# Binder variants against a Rothia PTS EIIA protein

The target is a PTS EIIA type-1 domain-containing protein from Rothia.

Target sequence: MFKRTRTPNHNHTATLLSPVTGDLVSLSKVPDLLHARRVLGPGVAIAPEDGLFVAPLDGVVRTSPRTPHAYWIRSEDTLAGAPLEILVLVGTDSSRAQGPAVTPLVADGQRVAAGQPLCRADLEILEAQASSTLSPVVITVCPEGTAINLGTAHATAGSTPLARLTAT

Starting minibinder sequence: MKTYNSLTKQQLFDYMKKKGAEHAGLDIEYDPDSLLDPNILAIRVYNPETKEVKRYRIPLKNIKLPIILLLFGYEPPEEFLVR

Predicted structure:
């Protein structure tokens, strides 16, 4: 990493790390029409290989005990002076799953660092009871005109850049 | 008029009704006022915890936040509430 400042250019970038290990899958393949049509924003899904989900960026997490499969994270830093918010969903239609399909590891309002565990999912339960284990990661709020570049075909939780955002 | 990727007002309502029931225990119904403006989704929301019925008029261009809130088990924002 170069040790140079970005102050003279005033450009702002952000990197989202994959919240879970697995293959990247287009949102169009998620069996939920709202996500497939990107109504909540652009993004990607991951087909998880294991159940550990981590924070994709430094921020403050919003979650609810009623919905342990959903995490909404507002970035600690603004992107070009504006909010950046990411929605991480564990599986698709996961509220149909019974028992401890997803165990939260954070509380509502908690500050998290990129790579910090958010929850642990039992993929066997999700495969049996949810519509899919495909797990959307959606950019719900970012500055208008932000360029979004998606990462590799496979990602490791907390390590692989899922997306790079460049605000203008 | 339509702001979100070829989903109809009916499809957006159906999604909100489903998620409201599943995530929030809310009983969401279509408000006939929706028929008056194609760019507005009007709904009636019964919350069994408060025993109140609330009416909302949500511009389709602003549908994202109400949906996200329902995914977390919360009612639509008060700014869309009809008195």
């Amino acid at each position: 990493m170069f040790k140079r400042t970005r102050t003279p250019n005033h450009n702002h970038t952000a990197t989202l790390l994959s919240p879970v290990t697995g293959d990247l899958v287009s949102l169009s393949k998620v069996p939920d029409l709202l996500h497939a049509r990107r109504v909540l924003g652009p993004g990607v899904a991951i087909a998880p290989e294991d159940g550990l989900f981590v924070a994709p960026l430094d921020g403050v997490v919003r979650t609810s005990p009623r919905t342990p499969h959903a995490y909404w994270i507002r970035s600690e830093d603004t992107l070009a002076g504006a909010p950046l918010e990411i929605l991480v969903l564990v599986g698709t239609d996961s509220s149909r799953a019974q028992g401890p399909a997803v165990t939260p590891l954070v509380a509502d309002g908690q500050r998290v660092a990129a790579g910090q565990p958010l929850c642990r999912a039992d993929l066997e339960i999700l495969e049996a009871q949810a519509s899919s284990t495909l797990s959307p990661v959606v950019i719900t709020v970012c500055p208008e005109g932000t360029a979004i570049n998606l990462g590799t075909a496979h990602a490791t939780a907390g390590s692989t850049p899922l997306a790079r955002l460049t605000a203008t | 008029m339509k702001t979100y990727n070829s989903l109809t007002k009916q499809q957006l309502f159906d999604y909100m009704k489903k998620k409201g029931a599943e995530h929030a225990g809310l009983d969401i119904e279509y408000d006939p006022d929706s028929l008056l403006d194609p760019n507005i989704l009007a709904i009636r929301v019964y919350n069994p915890e408060t025993k109140e019925v609330k009416r909302y008029r949500i511009p389709l261009k602003n549908i994202k936040l109400p949906i996200i809130l329902l995914l977390f088990g919360y009612e639509p924002p008060e700014e869309f509430l009809v008195r």

All structures and binding changes described here are computed for each variant, not measured.

1. What happens when the starting binder has lysine 64, in helix 3, and tyrosine 74, in a loop, both changed to serine? The pair is predicted to impair binding severely. Lys64 lies against target Leu40 and hydrogen-bonds to the backbone of target Thr140, whereas Ser64 and Ser74 bond to target Trp72 and Arg66, respectively. The binder shifts, gaining contacts at its N-terminus but losing some at Leu7 and Tyr15. Serine may be too short to stand in for lysine, though either replacement could be responsible.

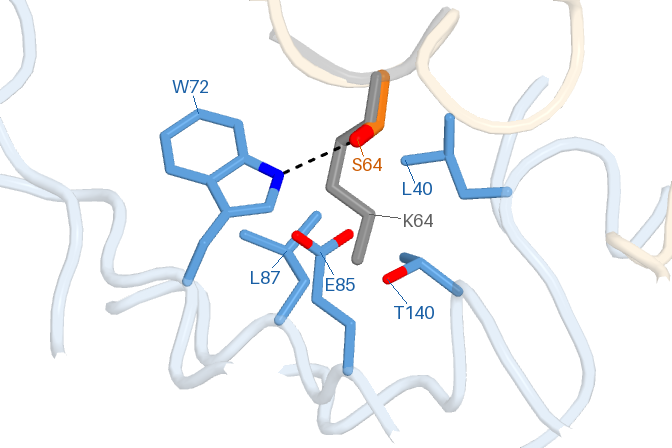
Lysine 64 to serine, with the old binder overlaid on the new pose, the old side chain gray, the new one orange, and target residues including Leu40, Trp72 and Thr140 blue. Here and below, any dashes link polar atoms that lie close in one sampled model; some don't hold up in repeat predictions, and the text doesn't count them.

2. How does lysine 19 to tyrosine, in the binder's helix 1, fare? It is predicted to impair binding. Lys19 forms a salt bridge with target Asp93, while the uncharged tyrosine rests on target Ala36. The binder moves, and its Leu7 leaves target Leu33, Arg37 and Val39 for Arg38. The charge pair probably helps hold the binder in position.

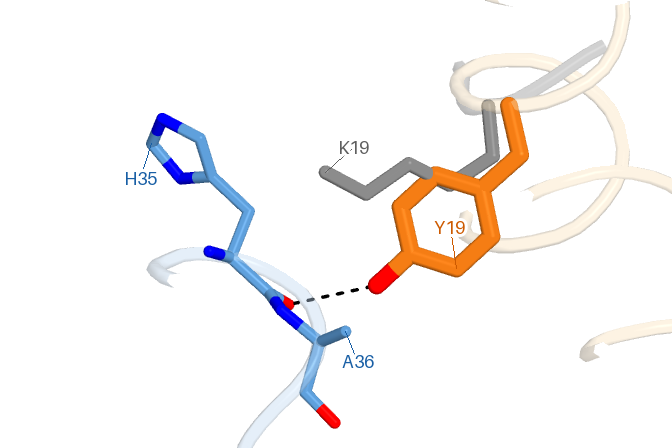
Lysine 19 to tyrosine beside target His35 and Ala36, with the old binder overlaid on the new pose.

3. What follows from histidine 23 to leucine in helix 1, together with phenylalanine 72 to glutamate in helix 3? This design is predicted to impair binding greatly. In the starting binder, His23 touches target Thr67 and His69, and Phe72 nestles among target Thr63, Ala70, Tyr71, Trp72 and Leu87. The variant cannot be placed reliably, so its contacts are unknown. Burying a charge in that largely nonpolar pocket is a plausible cost.

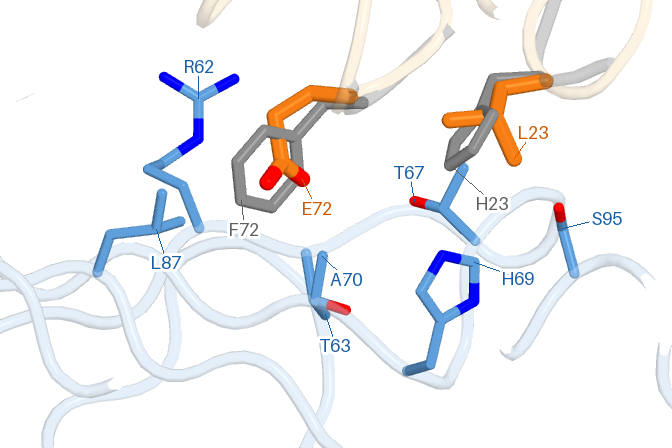
Phenylalanine 72 to glutamate and histidine 23 to leucine, overlaid on the earlier pose near target Thr67, His69, Ala70 and Leu87.

4. What about glutamate 22 to methionine in helix 1, with leucine 71 to threonine in helix 3? Together they are predicted to impair binding sharply. Met22 removes a like-charge pairing with target Asp93 but only grazes target Asp32. Leu71 lightly touches target Leu40, Thr67, Ala70 and Leu87, of which Thr71 keeps only Leu40. As the pose shifts, binder Ile68 loses target Trp72 and binder Phe72 loses target Thr63, suggesting that helix 3 sits less snugly.

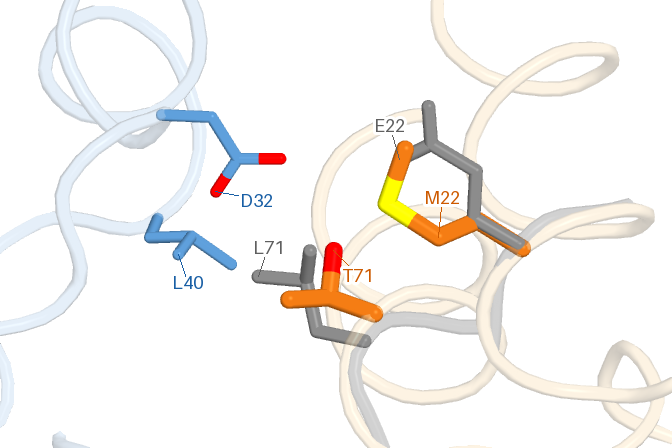
Glutamate 22 to methionine and leucine 71 to threonine near target Asp32 and Leu40, with the old binder overlaid on the new pose.

5. What does phenylalanine 72 to tyrosine do on its own? It is predicted to impair binding severely. Tyrosine adds only a hydroxyl to the ring that sits against target Ala70, Tyr71, Trp72 and Leu87, yet no dependable pose emerges. The pocket may lack the room or the hydrogen-bond partner that this polar group needs.

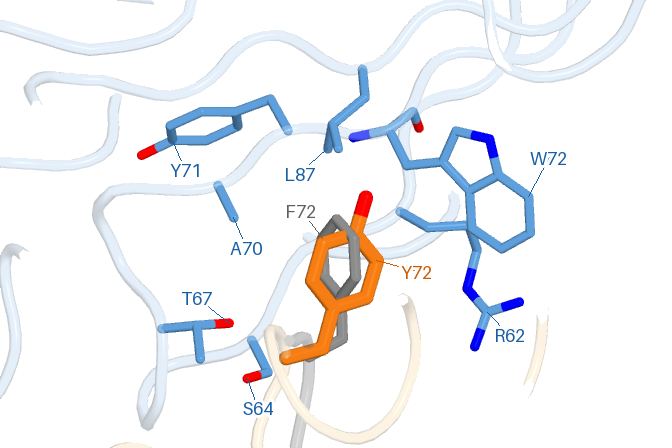
Phenylalanine 72 to tyrosine among target residues including Ala70, Tyr71, Trp72 and Leu87.

6. How does the binder respond to lysine 64 to valine plus phenylalanine 72 to histidine? Predicted binding is greatly impaired, and the binder's placement becomes uncertain. Valine cannot make lysine's side-chain hydrogen bond to target Thr140, and histidine brings a more polar ring to the pocket by target Ala70 and Leu87. Either replacement might unseat helix 3.

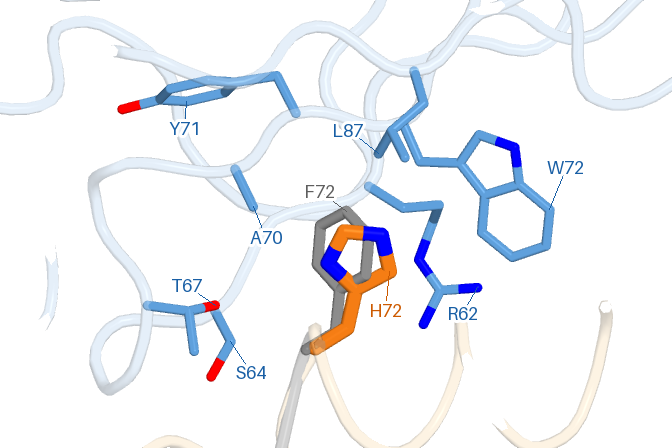
Phenylalanine 72 to histidine, overlaid on the earlier pose near target Ala70, Trp72 and Leu87.

7. What is the effect of glutamate 49 to aspartate, in a binder loop, with isoleucine 68 to glutamate in helix 3? The combination is predicted to impair binding heavily. Glu49 forms a salt bridge with target Arg66, and Ile68 presses against target Leu40, Trp72 and Thr140. There is no trustworthy new pose to inspect. Since aspartate preserves the charge at 49, the new charge on a hydrophobic surface at 68 seems the likelier cause.

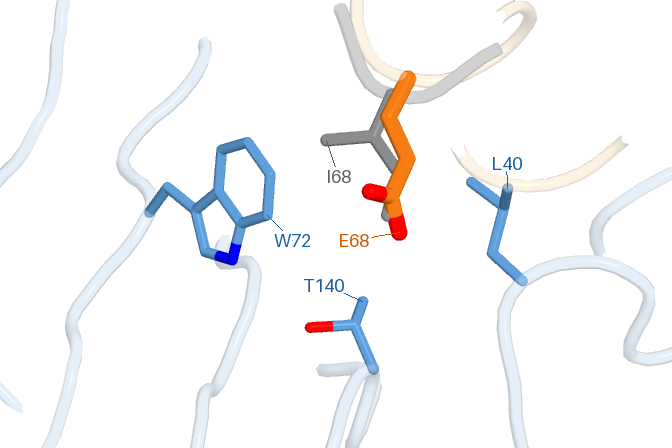
Isoleucine 68 to glutamate beside target Leu40, Trp72 and Thr140.

8. What comes of glutamate 22 to aspartate alongside glutamate 49 to leucine? Predicted binding is essentially unchanged, and the starting binder remains the best design so far. Asp22 no longer sits close to the like charge of target Asp93 and just brushes target Ser95, while Leu49 gives up the salt bridge to target Arg66. That bridge may matter little, or reduced repulsion may offset its loss.

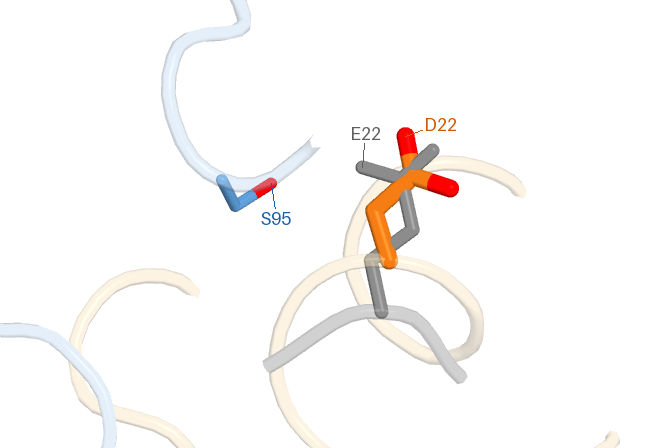
Glutamate 22 to aspartate next to target Ser95.

9. How do lysine 64 to histidine and isoleucine 67 to methionine, both in helix 3, affect the design? They are predicted to impair binding severely, leaving its pose unresolved. Both original residues lean on target Leu40, with Ile67 also reaching target Leu34. Histidine may not reach the backbone of target Thr140 as lysine does, and flexible methionine may fit the leucines less well, but the effects cannot be separated.

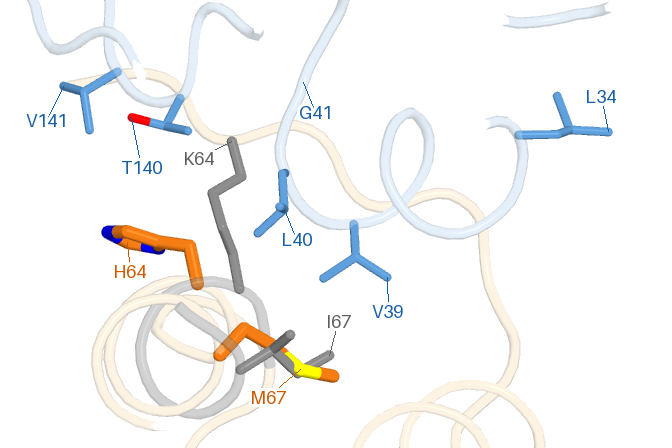
Lysine 64 to histidine and isoleucine 67 to methionine near target Leu34, Leu40 and Thr140.

10. What if glutamate 49 to arginine accompanies isoleucine 67 to valine? This design is predicted to impair binding. Arg49 makes no lasting contact in place of the salt bridge to target Arg66, while Val67 still meets target Leu34 and Leu40. Losing the bridge is tolerated in design 8, so the cost may come from the reversed charge or from valine's smaller surface.

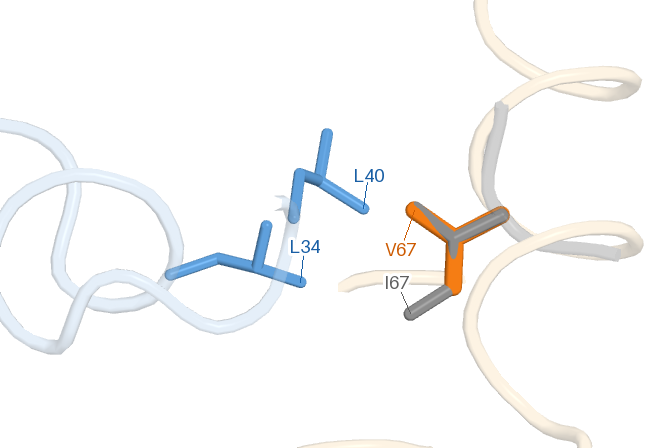
Isoleucine 67 to valine with target Leu34 and Leu40.

11. Where do lysine 64 to methionine and leucine 71 to phenylalanine lead? They are predicted to impair binding greatly, with no reliable placement on the target. Methionine resembles lysine's nonpolar stem but lacks the amino group to bond with target Thr140. Phenylalanine may also crowd the space by target Leu40 and Leu87, so the cause stays open.

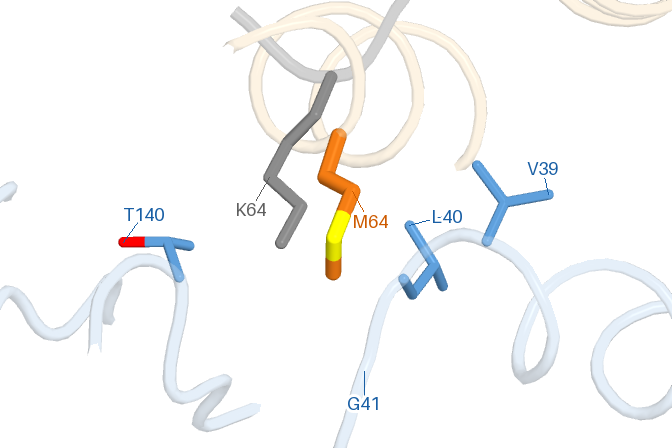
Lysine 64 to methionine near target Val39, Leu40, Gly41 and Thr140.

12. What does leucine 71 to glutamate do alone? The replacement is predicted to impair binding severely. Leu71 only skims target Leu40, Thr67, Ala70 and Leu87, but with glutamate there the binder has no convincing pose. A carboxylate probably pays heavily for shedding water beside this hydrophobic surface, even where direct contact is light.

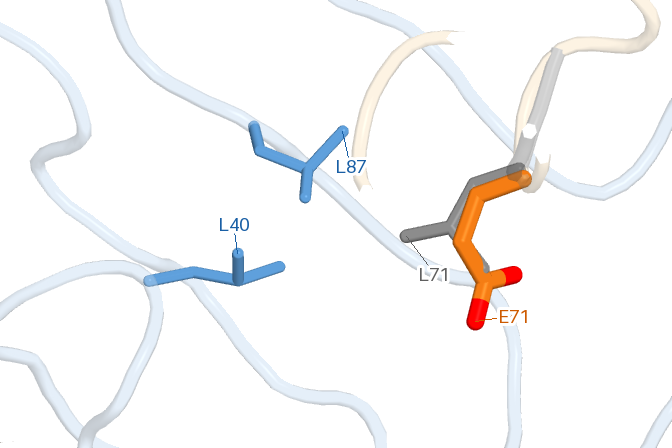
Leucine 71 to glutamate, overlaid on the earlier pose beside target Leu40 and Leu87.

13. How does histidine 23 to asparagine fare? It is predicted to improve binding, giving a new best design so far on which the following edits build. Asn23 keeps histidine's contact with target Thr67, leaves target His69 and hydrogen-bonds to target Ser95. Binder Glu22 gains a salt bridge with target Arg96, although binder Lys18 also comes near that positive charge, and binder Phe72 gains a backbone hydrogen bond with target Ser64. The compact amide seems to suit this polar site better than the ring.

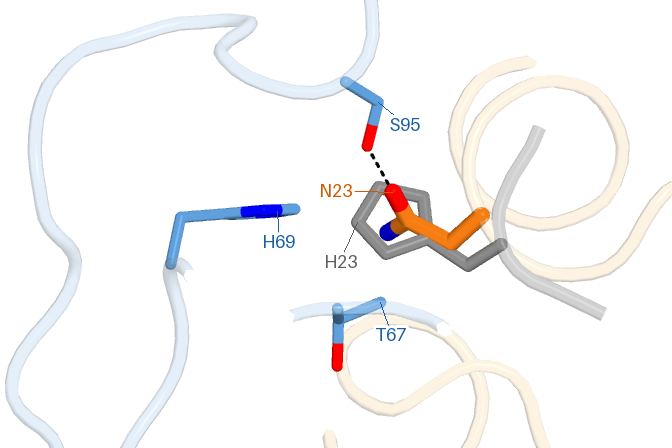
Histidine 23 to asparagine with target Thr67, His69 and Ser95.

14. What happens with leucine 65 to methionine and phenylalanine 72 to tryptophan, both in helix 3? Against the best design so far, they are predicted to impair binding sharply. Met65 retains leucine's contact with target Trp72. The new tryptophan meets target Arg62 and Trp72 and has backbone hydrogen bonds with target Ser64 and Thr67, but loses packing against target Thr63, Ser64, Ala70, Tyr71 and Leu87. It may be too large for the pocket, though Met65 could contribute.

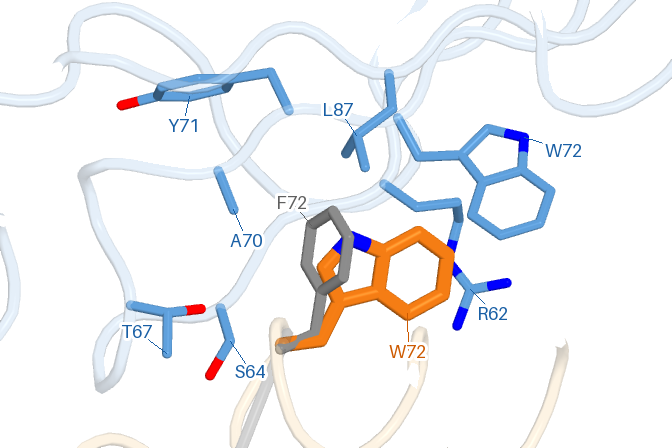
Phenylalanine 72 to tryptophan near target Arg62, Ala70, Trp72 and Leu87.

15. What results from serine 6 to glycine in the binder's N-terminal loop, with lysine 18 to arginine in helix 1? The pair is predicted to improve binding, and both are carried forward with Asn23. Ser6 has no stable contact, whereas Gly6 brushes target Arg37, and binder Asn5 gains hydrogen bonds to that same arginine. Arg18, like lysine, pairs with target Asp93 and lies near target Arg96. Glycine's flexibility may help the loop settle, but neither replacement is tested alone.

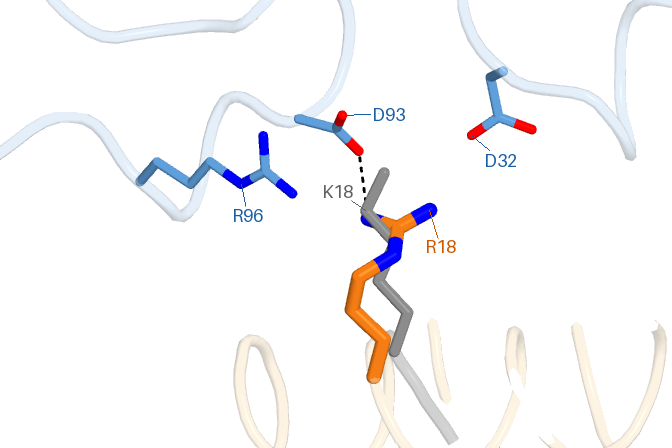
Lysine 18 to arginine with target Asp32, Asp93 and Arg96.

16. What about proline 66 to alanine in helix 3, with tyrosine 74 to phenylalanine? These are predicted to impair binding and are not kept. Neither residue at 66 engages the target consistently. Tyr74 rests on target Ser64, which Phe74 only grazes, and binder Phe72 loses its packing there too. The hydroxyl may help position the loop, or proline may shape the helix; the contacts do not settle which.

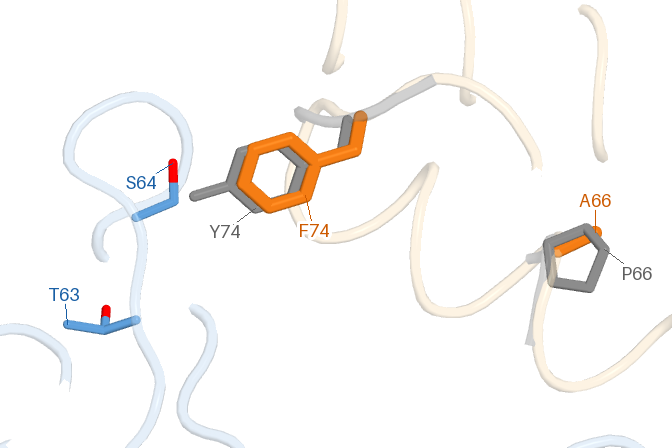
Tyrosine 74 to phenylalanine and proline 66 to alanine, with target Thr63 and Ser64.

17. How do tyrosine 4 to valine, in the N-terminal loop, and phenylalanine 72 to leucine affect the design? They are predicted to improve binding, and both are kept. Val4 preserves tyrosine's contact with target Val39. Leu72 covers less of the pocket than phenylalanine but stays against target Ala70 and Trp72, and its backbone hydrogen bond moves from target Ser64 to Thr67. Binder Tyr74 gains a bond to the backbone of target Thr63 and binder Asn5 settles against target Arg37, while binder Ala24 loses its bond to target Arg66. Smaller side chains may let their neighbours fit better, though neither replacement can take the credit alone.

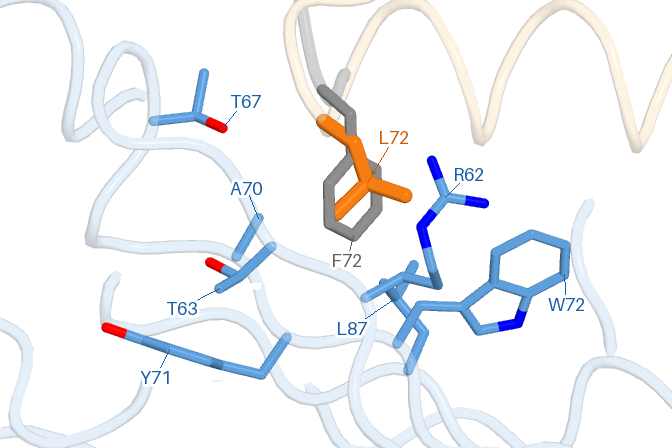
Phenylalanine 72 to leucine near target Thr63, Thr67, Ala70 and Trp72.

Design 17 is the best overall and is predicted to improve binding greatly over the start, with a confidently modelled interface. It carries Val4, Gly6, Arg18, Asn23 and Leu72.

Final sequence: MKTVNGLTKQQLFDYMKRKGAENAGLDIEYDPDSLLDPNILAIRVYNPETKEVKRYRIPLKNIKLPIILLLLGYEPPEEFLVR

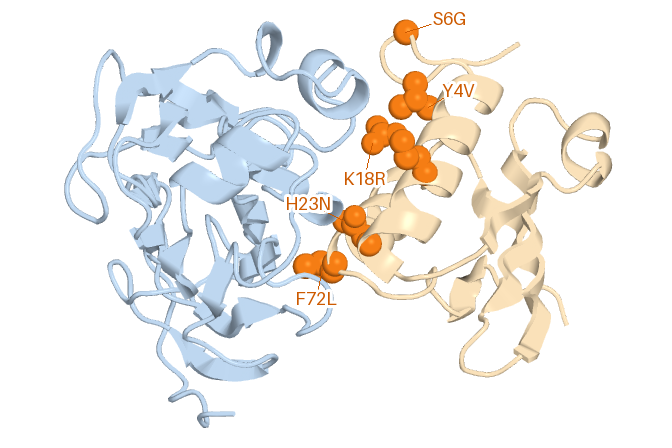
The whole final complex, with the target pale blue, the binder pale orange and the side chains that differ from the start as orange spheres.

The predictions favor a hydrophobic face on the binder's helix 3, where Leu65, Ile67, Ile68 and Leu72 cover target Leu34, Leu40, Ala70 and Trp72. Position 72 suits leucine or phenylalanine. Lys64, bonded to the backbone of target Thr140, and Leu71 both appear worth keeping, although Lys64 is only ever replaced alongside another residue.

Around that face, the predictions favor positive side chains at binder positions 18 and 19 for target Asp93, and a small amide at 23 for target Ser95. In the binder's loops, Val4, Asn5, Gly6 and Leu7 fit along target Arg37 to Val39, and Tyr74 meets target Thr63 and Ser64. The salt bridge from binder Glu49 seems less essential.

The clearest replacements to avoid are tyrosine at 19 or 72 and glutamate at 71, each predicted to impair binding alone. Paired replacements also argue, less directly, against glutamate at 68 or 72 and against histidine or tryptophan at 72.